The starting design was an 82-residue minibinder, modelled against an RNA-binding protein from unclassified Elusimicrobiota; the target sequence may represent a single domain.

Starting design: QIFFFPALAKGSDGSFPGKDPKELIKFFYKLLIPVSKKVYKILIKQYKDSPDRKEAVKKKFKETIKELYETMTEFLKFILKQ

Target: MLTPAKDIVKKLLAQYGINNETYALYDVWNKELGKIAKKARMIGKTGGTILVHVDNPIYKQELTIRKKEFIKKINDHFGRRIVDDIKIVKKETSAEK

In silico complex, binder last:
Amino acid sequence: MLTPAKDIVKKLLAQYGINNETYALYDVWNKELGKIAKKARMIGKTGGTILVHVDNPIYKQELTIRKKEFIKKINDHFGRRIVDDIKIVKKETSAEK
Amino acid sequence: QIFFFPALAKGSDGSFPGKDPKELIKFFYKLLIPVSKKVYKILIKQYKDSPDRKEAVKKKFKETIKELYETMTEFLKFILKQ
Repeated sequence: MLTPAKDIVKKLLAQYGINNETYALYDVWNKELGKIAKKARMIGKTGGTILVHVDNPIYKQELTIRKKEFIKKINDHFGRRIVDDIKIVKKETSAEK
Repeated sequence: QIFFFPALAKGSDGSFPGKDPKELIKFFYKLLIPVSKKVYKILIKQYKDSPDRKEAVKKKFKETIKELYETMTEFLKFILKQ
């Protein structure tokens, strides 16, 4: 009937990406993408697709060209296929979350 | 599942503050207020028809904030061990 406190907290923190799985992905993203990771911000993930915001056209193009390389590096790190695609998105939707 | 890193500050580039303990602690304190407000909104709705709504929400809110603190502390420990 009523949602336990642990489940409320887990669900809310997951909306902010606060869990071990998300941090591990963030850590690998920074390790494998190097300089690109500083300007190509991972803003979300849906299924196997990482959502990324990139303002700089040079890094946008480099990420696009090397997309498959980065996906392979990430999946190799985890020893399984957790990422299928990296999608560059516009950050014009709600920022108040 | 979609998540947003961290959606609390307008204009944020969405990156974690790295592994600097001081910056990680500041980041987590910035989240406590907005997350606590969402907890309260959820509990008010959850206990909408409860006869002792005010006391039920108060009790559950305290329990849930304690769980929030414990969970964030465990997450901070995990980050710092990496």

Two binder helices lay against the target's helical surface, covering Ile8, Val9, Leu12, Leu13 and Tyr16 and extending to Ile18 and Tyr23. The binder's N-terminal segment formed backbone hydrogen bonds with the target strand at Gly44, Lys45 and Thr46. All structures and outcomes here were computed by prediction, and none was measured in an assay. A script chose the replacements, applying each set to the running best.

## Round 1

Binder serine 15 was changed to tyrosine and glutamate 67 to proline. The loop serine had grazed target Tyr26 and Arg41, while the glutamate, in the second helix, rested on target Ala5, Lys6 and Val9. The pair was predicted to weaken binding greatly, and no reliable complex emerged. Proline lacks a backbone amide hydrogen and may have disrupted the helix.

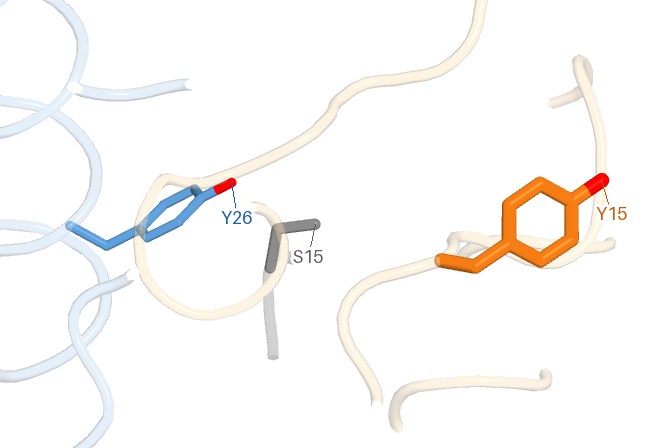
Serine 15 to tyrosine, overlaid on the earlier pose near target Tyr26, with the old side chain gray, the new one orange and target residues blue. In every panel, a dashed line is a polar contact in that particular model; a bond that most other predictions lack is treated as absent in the text.

## Round 2

The replacements were phenylalanine 5 to tyrosine, lysine 60 to asparagine and isoleucine 79 to tyrosine. The strand phenylalanine had contacted target Gly17, Thr22 and Met42, the lysine had hydrogen-bonded to the target's Thr3 backbone, and the isoleucine had met target Tyr23. Weaker binding was predicted. Binder Tyr79 kept its partner, but Asn60 made no lasting contact and Tyr5 only brushed target Tyr16 and Ile43. Either loss could have contributed.

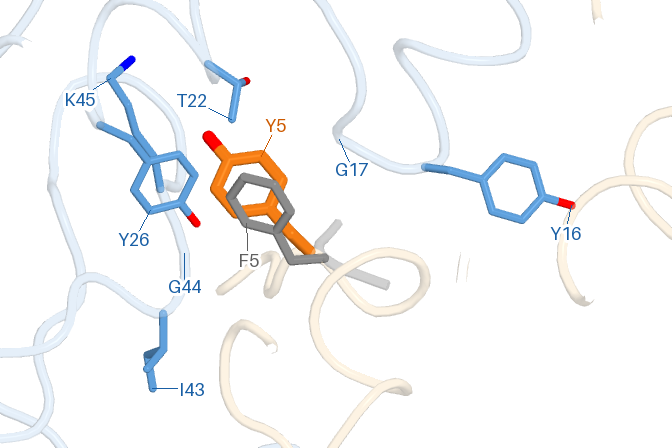
Phenylalanine 5 to tyrosine, overlaid on the new pose near target Tyr16, Gly17, Thr22 and Ile43.

## Round 3

Alanine 7 to serine altered a loop residue with no regular target partner, and phenylalanine 75 to methionine altered a second-helix residue lying on target Ile18, Asn19 and Tyr23. Together they were predicted to weaken binding sharply, and the binder could not be placed with confidence. Flexible methionine may have covered this patch less well than a flat ring.

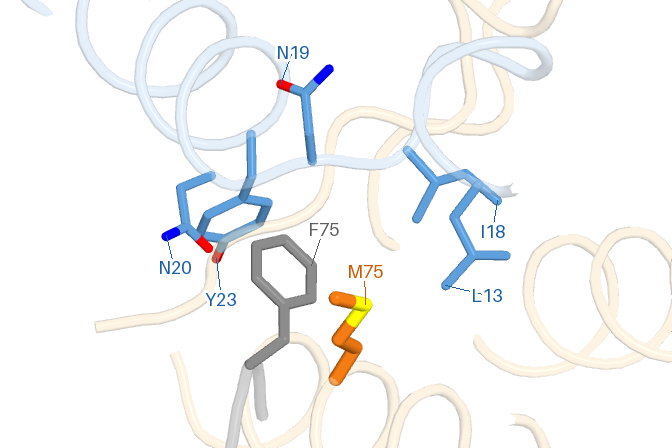
Phenylalanine 75 to methionine beside target Ile18, Asn19 and Tyr23.

## Round 4

Serine 12 to tyrosine accompanied leucine 68 to phenylalanine. The serine had no steady partner, whereas the leucine sat on target Val9 and Leu13. The combination was predicted to weaken binding. Binder Tyr12 stayed unengaged and Phe68 kept the leucine's contacts. Binder Pro6 and Ala7 reached target Tyr16, but Val35 and Val39 lost target Leu12, suggesting that the larger ring displaced the first helix.

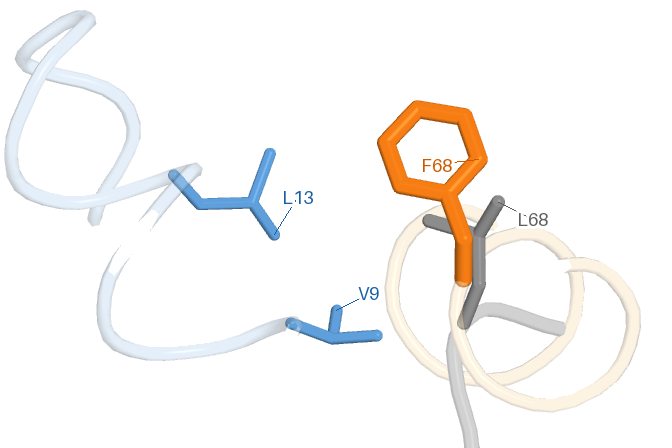
Leucine 68 to phenylalanine beside target Val9 and Leu13.

## Round 5

This round combined phenylalanine 4 to arginine, aspartate 20 to alanine and threonine 64 to alanine. The phenylalanine's backbone had bonded to that of target Gln15, the loop aspartate had no settled contact, and the threonine lay on target Ala5 and Ile8. The set was predicted to strengthen binding and became the running best.

The binder adopted a different pose. Its Arg4 had no steady partner, Ala20 met target Glu92, and Ala64 lightly touched target Ala5 and Val9. A smaller residue at 64 may have let the helix settle differently, but the rearrangement prevented crediting any one replacement.

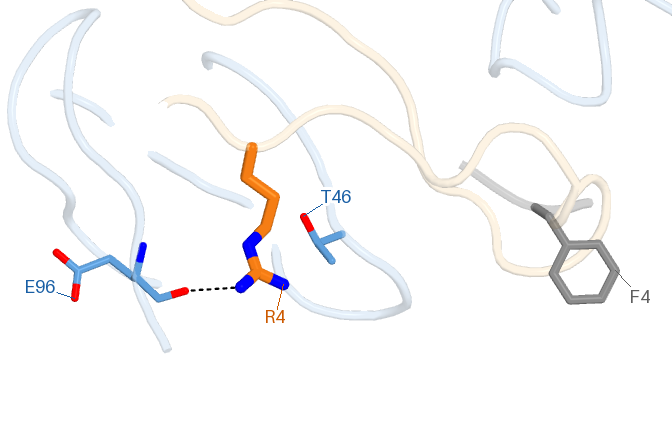
Phenylalanine 4 to arginine, overlaid on the new pose with target Thr46 and Glu96.

## Round 6

Isoleucine 2 was changed to asparagine and glutamate 67 to phenylalanine. In the current pose the isoleucine lacked a lasting contact, and the glutamate lay against target Lys6 and Val9. These replacements were predicted to strengthen binding, and both were carried forward.

Binder Asn2 rested on target Thr46 and hydrogen-bonded to the Gly47 backbone, while Phe67 added target Lys10 to the glutamate's partners. The pose shifted: binder Gln1 gained bonds to target Asn19 and Thr22, and binder residues 14 to 16 gave up contacts. The ring plausibly suited the valine and the aliphatic stems of the lysines, although the new terminal bonds could also explain the gain.

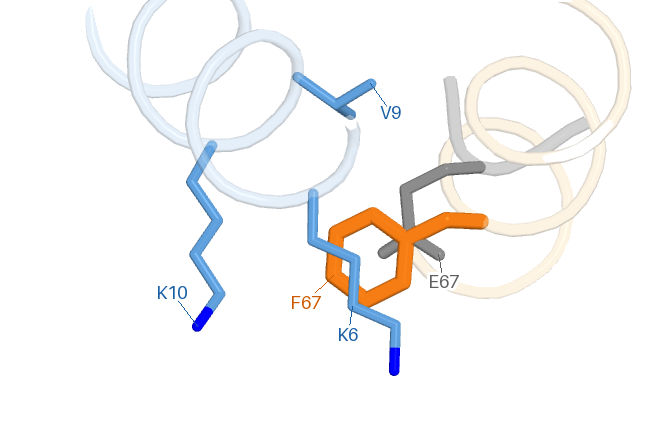
Glutamate 67 to phenylalanine beside target Lys6, Val9 and Lys10.

## Round 7

Glutamine 1 to asparagine shortened the residue bonded to target Asn19 and Thr22. Valine 39 to threonine altered a first-helix residue that skimmed target Ile8, Val9 and Leu12. Stronger binding was predicted, making this variant the running best.

Binder Asn1 kept the hydrogen bonds and also lay against target Glu21, while Thr39 settled on target Ile8. Binder Phe3 gained target Met42, though Met72 lost target Leu13. The shorter amide may have drawn the terminal strand closer, but the threonine's share was not separated.

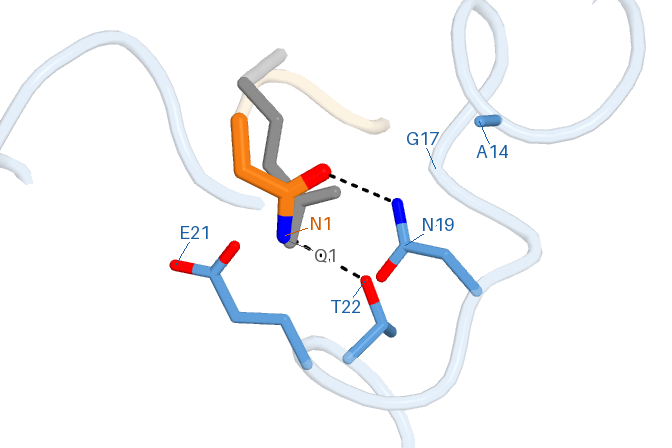
Glutamine 1 to asparagine beside target Asn19, Glu21 and Thr22.

## Round 8

The replacements were asparagine 1 to tryptophan, phenylalanine 67 to glutamine and glutamine 82 to methionine. The asparagine had engaged target Asn19, Glu21 and Thr22, and the phenylalanine Lys6, Val9 and Lys10. The C-terminal glutamine had rested on target Tyr26 and bonded to Asn30. The set was predicted to weaken binding substantially.

Binder Trp1 reached further, to target Leu25, Lys45, Phe78 and Ile82, but lost the Asn19 bond. Binder Gln67 lost target Lys10, Met82 lost the bond to target Asn30, and Asn2 left target Thr46. The added bulk apparently did not compensate for these losses.

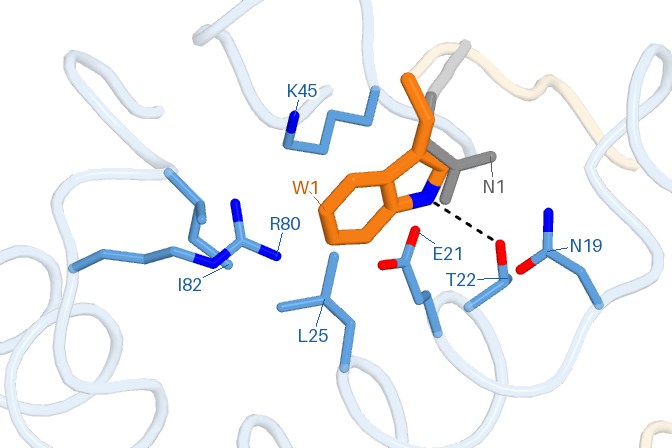
Asparagine 1 to tryptophan among target Asn19, Glu21, Thr22, Leu25 and Lys45.

## Round 9

Proline 6 to glycine and alanine 7 to aspartate altered the loop after the binder's strand. Only the alanine had steady partners, target His53 and Lys91. The pair was predicted to weaken binding. Neither new residue held a contact, and binder Asn1 and Phe3 lost target Thr22 and Met42, respectively. Greater flexibility or the added charge may have unsettled the strand.

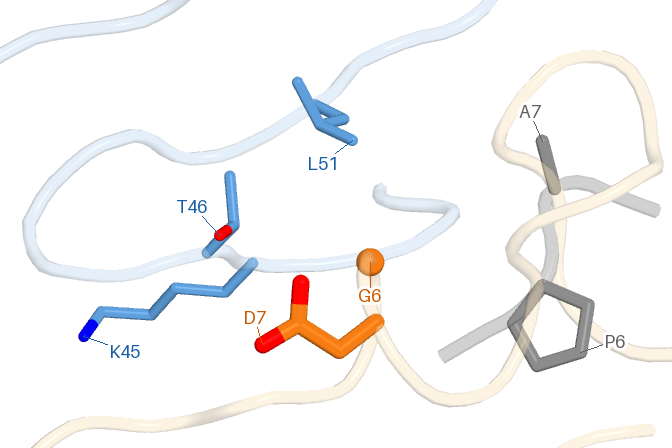
Proline 6 to glycine and alanine 7 to aspartate, overlaid on the new pose with target Lys45, Thr46 and Leu51.

## Round 10

Lysine 38 to arginine was paired with phenylalanine 75 to tyrosine. The lysine had lain along target Leu12, and the phenylalanine against target Ile18 and Tyr23. Much weaker binding was predicted. Both new residues kept those partners, and binder Arg38 added a hydrogen bond to target Gln15, while binder Phe5 lost target Thr22. The contacts scarcely explained so large a decline; burial of the tyrosine hydroxyl was one possible cost.

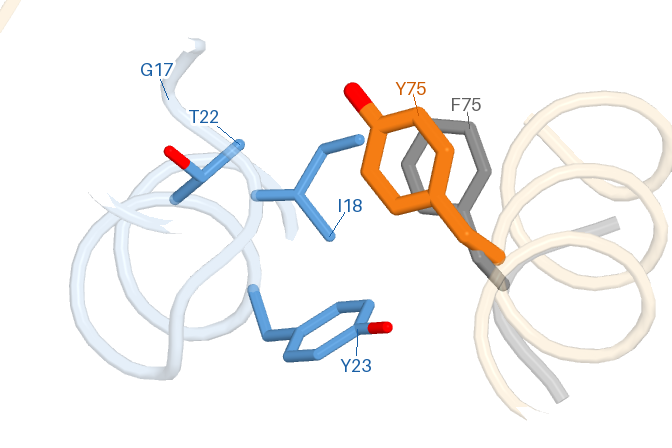
Phenylalanine 75 to tyrosine beside target Ile18, Thr22 and Tyr23.

## Round 11

In the second helix, lysine 60 was changed to leucine and leucine 68 to lysine. The former had just reached target Ala5, and the latter had covered target Val9 and Leu13. This exchange was predicted to weaken binding severely and gave no dependable pose. Placing a charge against that hydrophobic surface was the likelier cause.

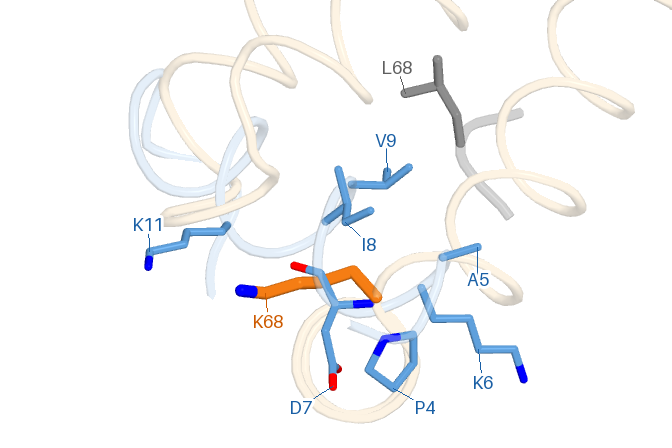
Leucine 68 to lysine, overlaid on the earlier pose near target Ala5, Ile8 and Val9.

## Round 12

Asparagine 1 to lysine was combined with phenylalanine 78 to isoleucine. The asparagine had bonded to target Asn19 and Thr22, and the phenylalanine had met target Tyr23 and Tyr26. A large weakening of binding was predicted. Binder Ile78 retained both tyrosines, but Lys1 merely grazed target Gly17, and binder Gln82 lost its bond to target Asn30. As with tryptophan, a longer residue at position 1 seemed unable to reproduce the asparagine's bonding.

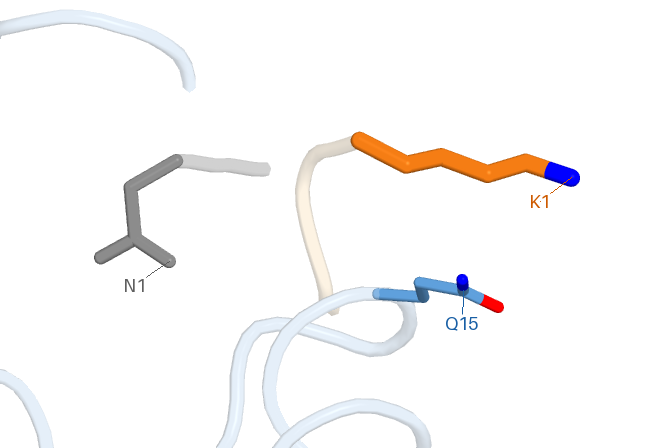
Asparagine 1 to lysine, overlaid on the new pose near target Gln15.

## Round 13

This round introduced phenylalanine 5 to leucine, threonine 71 to valine and isoleucine 79 to methionine. The phenylalanine had touched target Thr22 and Tyr26, with a backbone bond to Ile43. The threonine had met target Leu13, and the isoleucine target Tyr26. The changes were predicted to weaken binding. The new residues preserved these contacts except that with Thr22, and binder Phe3 lost target Met42. Leucine may have filled the space beside the strand less completely.

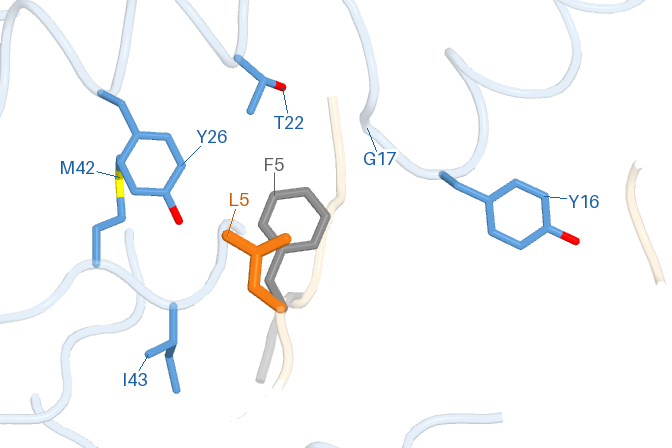
Phenylalanine 5 to leucine beside target Thr22, Tyr26, Met42 and Ile43.

## Round 14

The replacements were glutamine 46 to valine, phenylalanine 67 to threonine and glutamine 82 to asparagine. The first had contacted target Leu2 and bonded to the Thr3 backbone, the second had covered target Lys6, Val9 and Lys10, and the third had engaged target Tyr26 and Asn30. The set was predicted to weaken binding markedly, leaving no trustworthy pose. Each new side chain was shorter and may have fallen short of its partners.

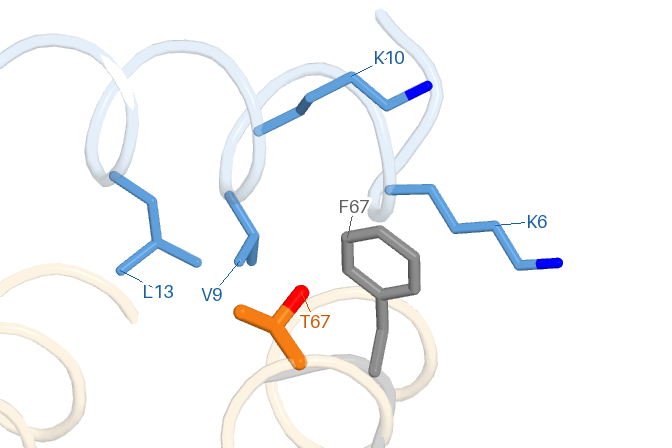
Phenylalanine 67 to threonine, overlaid on the earlier pose near target Lys6, Val9 and Lys10.

## Round 15

In the first helix, lysine 26 was changed to phenylalanine and leucine 31 to lysine. Only the leucine had a regular partner, target Tyr16. Binding was predicted to remain about the same, and the running best was retained. Binder Phe26 stayed unengaged, while Lys31 still lay on Tyr16, perhaps using its aliphatic stem in place of the leucine.

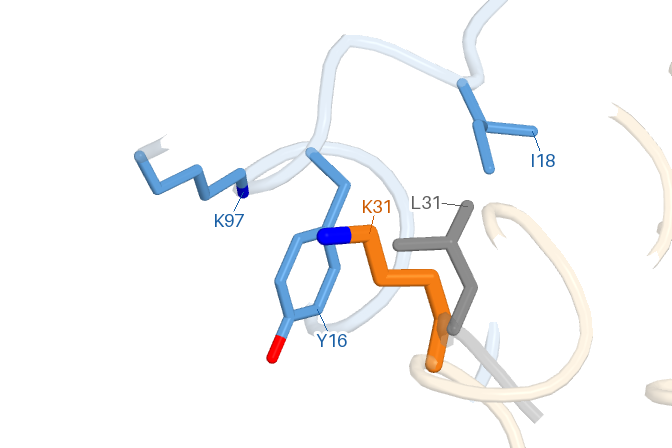
Leucine 31 to lysine near target Tyr16 and Ile18.

## Round 16

Phenylalanine 3 to tryptophan accompanied alanine 64 to arginine. The phenylalanine had been enclosed by target Gly17, Thr22, Leu25, Tyr26, Met42, Gly44 and Lys45, with a backbone bond to Lys45. The alanine had lightly touched target Ala5 and Val9. The pair was predicted to weaken binding greatly, and no convincing complex formed. Either enlarged side chain could have overfilled its site.

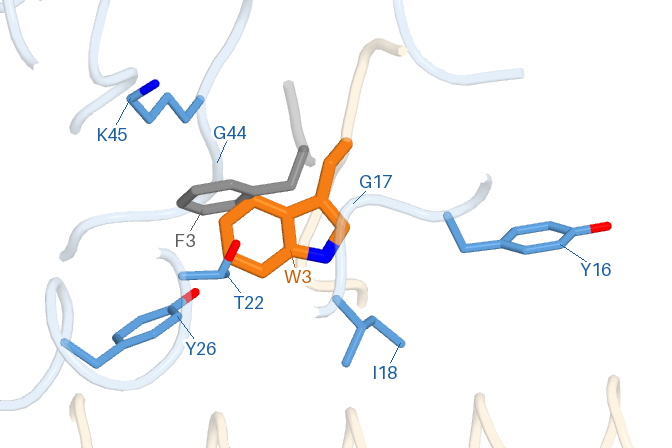
Phenylalanine 3 to tryptophan among target Gly17, Thr22, Tyr26, Gly44 and Lys45.

## Round 17

Alanine 64, near target Ala5 and Val9, was changed to lysine, and phenylalanine 75, on target Ile18 and Tyr23, to tyrosine. Far weaker binding was predicted, with no reliable placement. Tyrosine 75 had still allowed a pose in round 10, whereas both long, basic residues at 64 coincided with its loss, suggesting little room for them there.

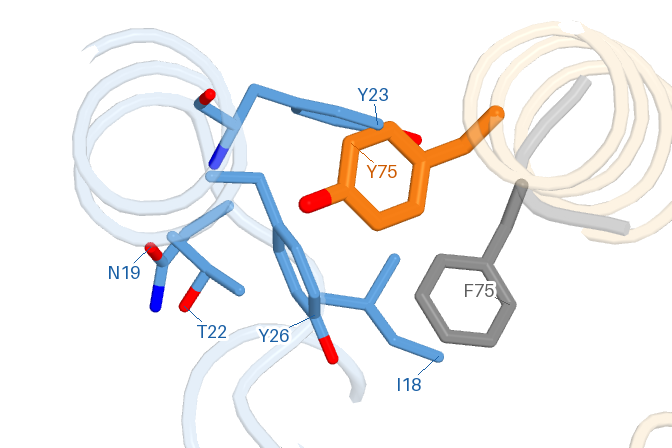
Phenylalanine 75 to tyrosine, overlaid on the earlier pose near target Ile18, Thr22 and Tyr23.

## Round 18

Phenylalanine 16 to tyrosine altered a loop residue that brushed target Arg41. Glutamine 46 to arginine altered the residue lying on target Leu2 and bonded to Thr3. Binding was predicted to be essentially unchanged, so neither was kept. Binder Tyr16 still brushed Arg41, Arg46 moved to target Ile8, and Tyr47 lost target Leu2. A new bond from binder Glu63 to target Thr3 may have offset the losses.

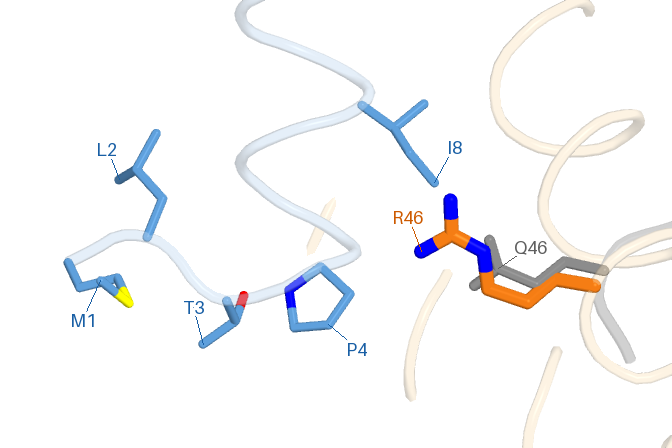
Glutamine 46 to arginine beside target Leu2, Thr3 and Ile8.

## Round 19

Glutamine 46 to arginine was combined with phenylalanine 67 to tyrosine and phenylalanine 75 to tyrosine. On the target, the original residues had met Leu2 and Thr3; Lys6, Val9 and Lys10; and Ile18 and Tyr23, respectively. The combination was predicted to weaken binding sharply.

The pose shifted. Binder Arg46 had no steady partner, Tyr67 lost target Lys10, and Tyr75 added target Thr22, while Asn1 lost its bonds to target Asn19 and Thr22. Because the arginine had been tolerated in round 18, the added hydroxyls were the likelier cause.

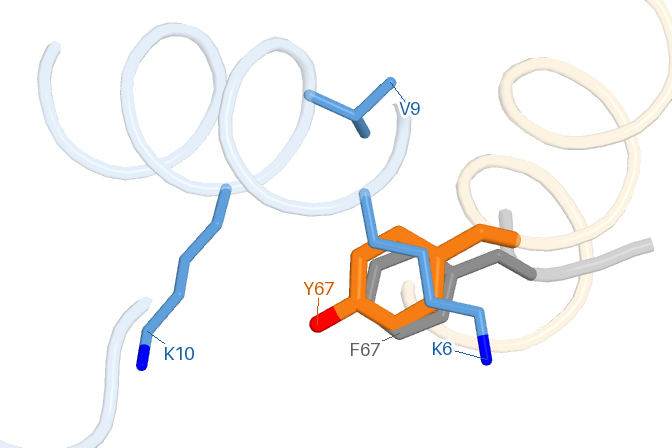
Phenylalanine 67 to tyrosine beside target Lys6, Val9 and Lys10.

## The final design

The best design overall came from round 7. It had a confidently modelled interface and was predicted to bind far more strongly than the start. It carried Asn1, Asn2, Arg4, Ala20, Thr39, Ala64 and Phe67, with Arg4 now resting on target Ile43 and Leu51.

Final design: NNFRFPALAKGSDGSFPGKAPKELIKFFYKLLIPVSKKTYKILIKQYKDSPDRKEAVKKKFKEAIKFLYETMTEFLKFILKQ

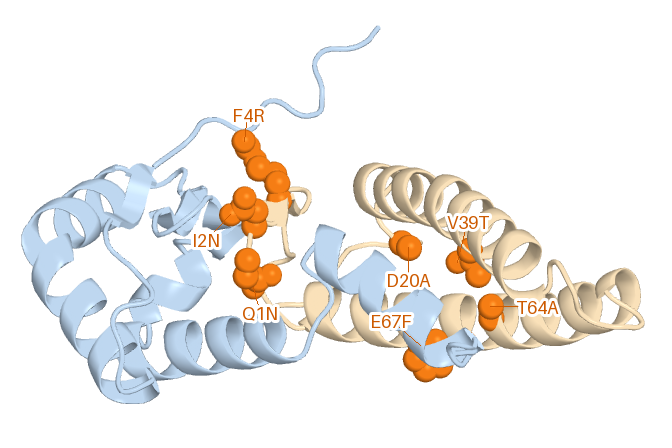
The final complex, with the target pale blue, the binder pale orange and side chains differing from the start as orange spheres.

## What the target favored

The predictions favored a binder strand paired with target Ile43 and Lys45. Binder Phe3 filled the adjacent pocket, Phe5 covered target Thr22 and Tyr26, and small amides at binder positions 1 and 2 bonded to target Asn19, Thr22 and Gly47.

On the target's helical face, they favored nonpolar side chains of matched size: binder Phe67 over target Lys6, Val9 and Lys10, Leu68 on target Val9 and Leu13, Phe75 on target Ile18 and Tyr23, and a small residue at binder 64. Binder Gln82 supplied a hydrogen bond to target Asn30, while binder positions 16, 26, 31 and 46 tolerated the replacements in rounds 15 and 18.

The predictions argued against long residues at binder positions 1 and 64, tryptophan at 3, lysine or phenylalanine at 68, and the tested substitutes for phenylalanine at 5, 67 and 75, even tyrosine. Because replacements were always made together, each of these preferences remained an inference.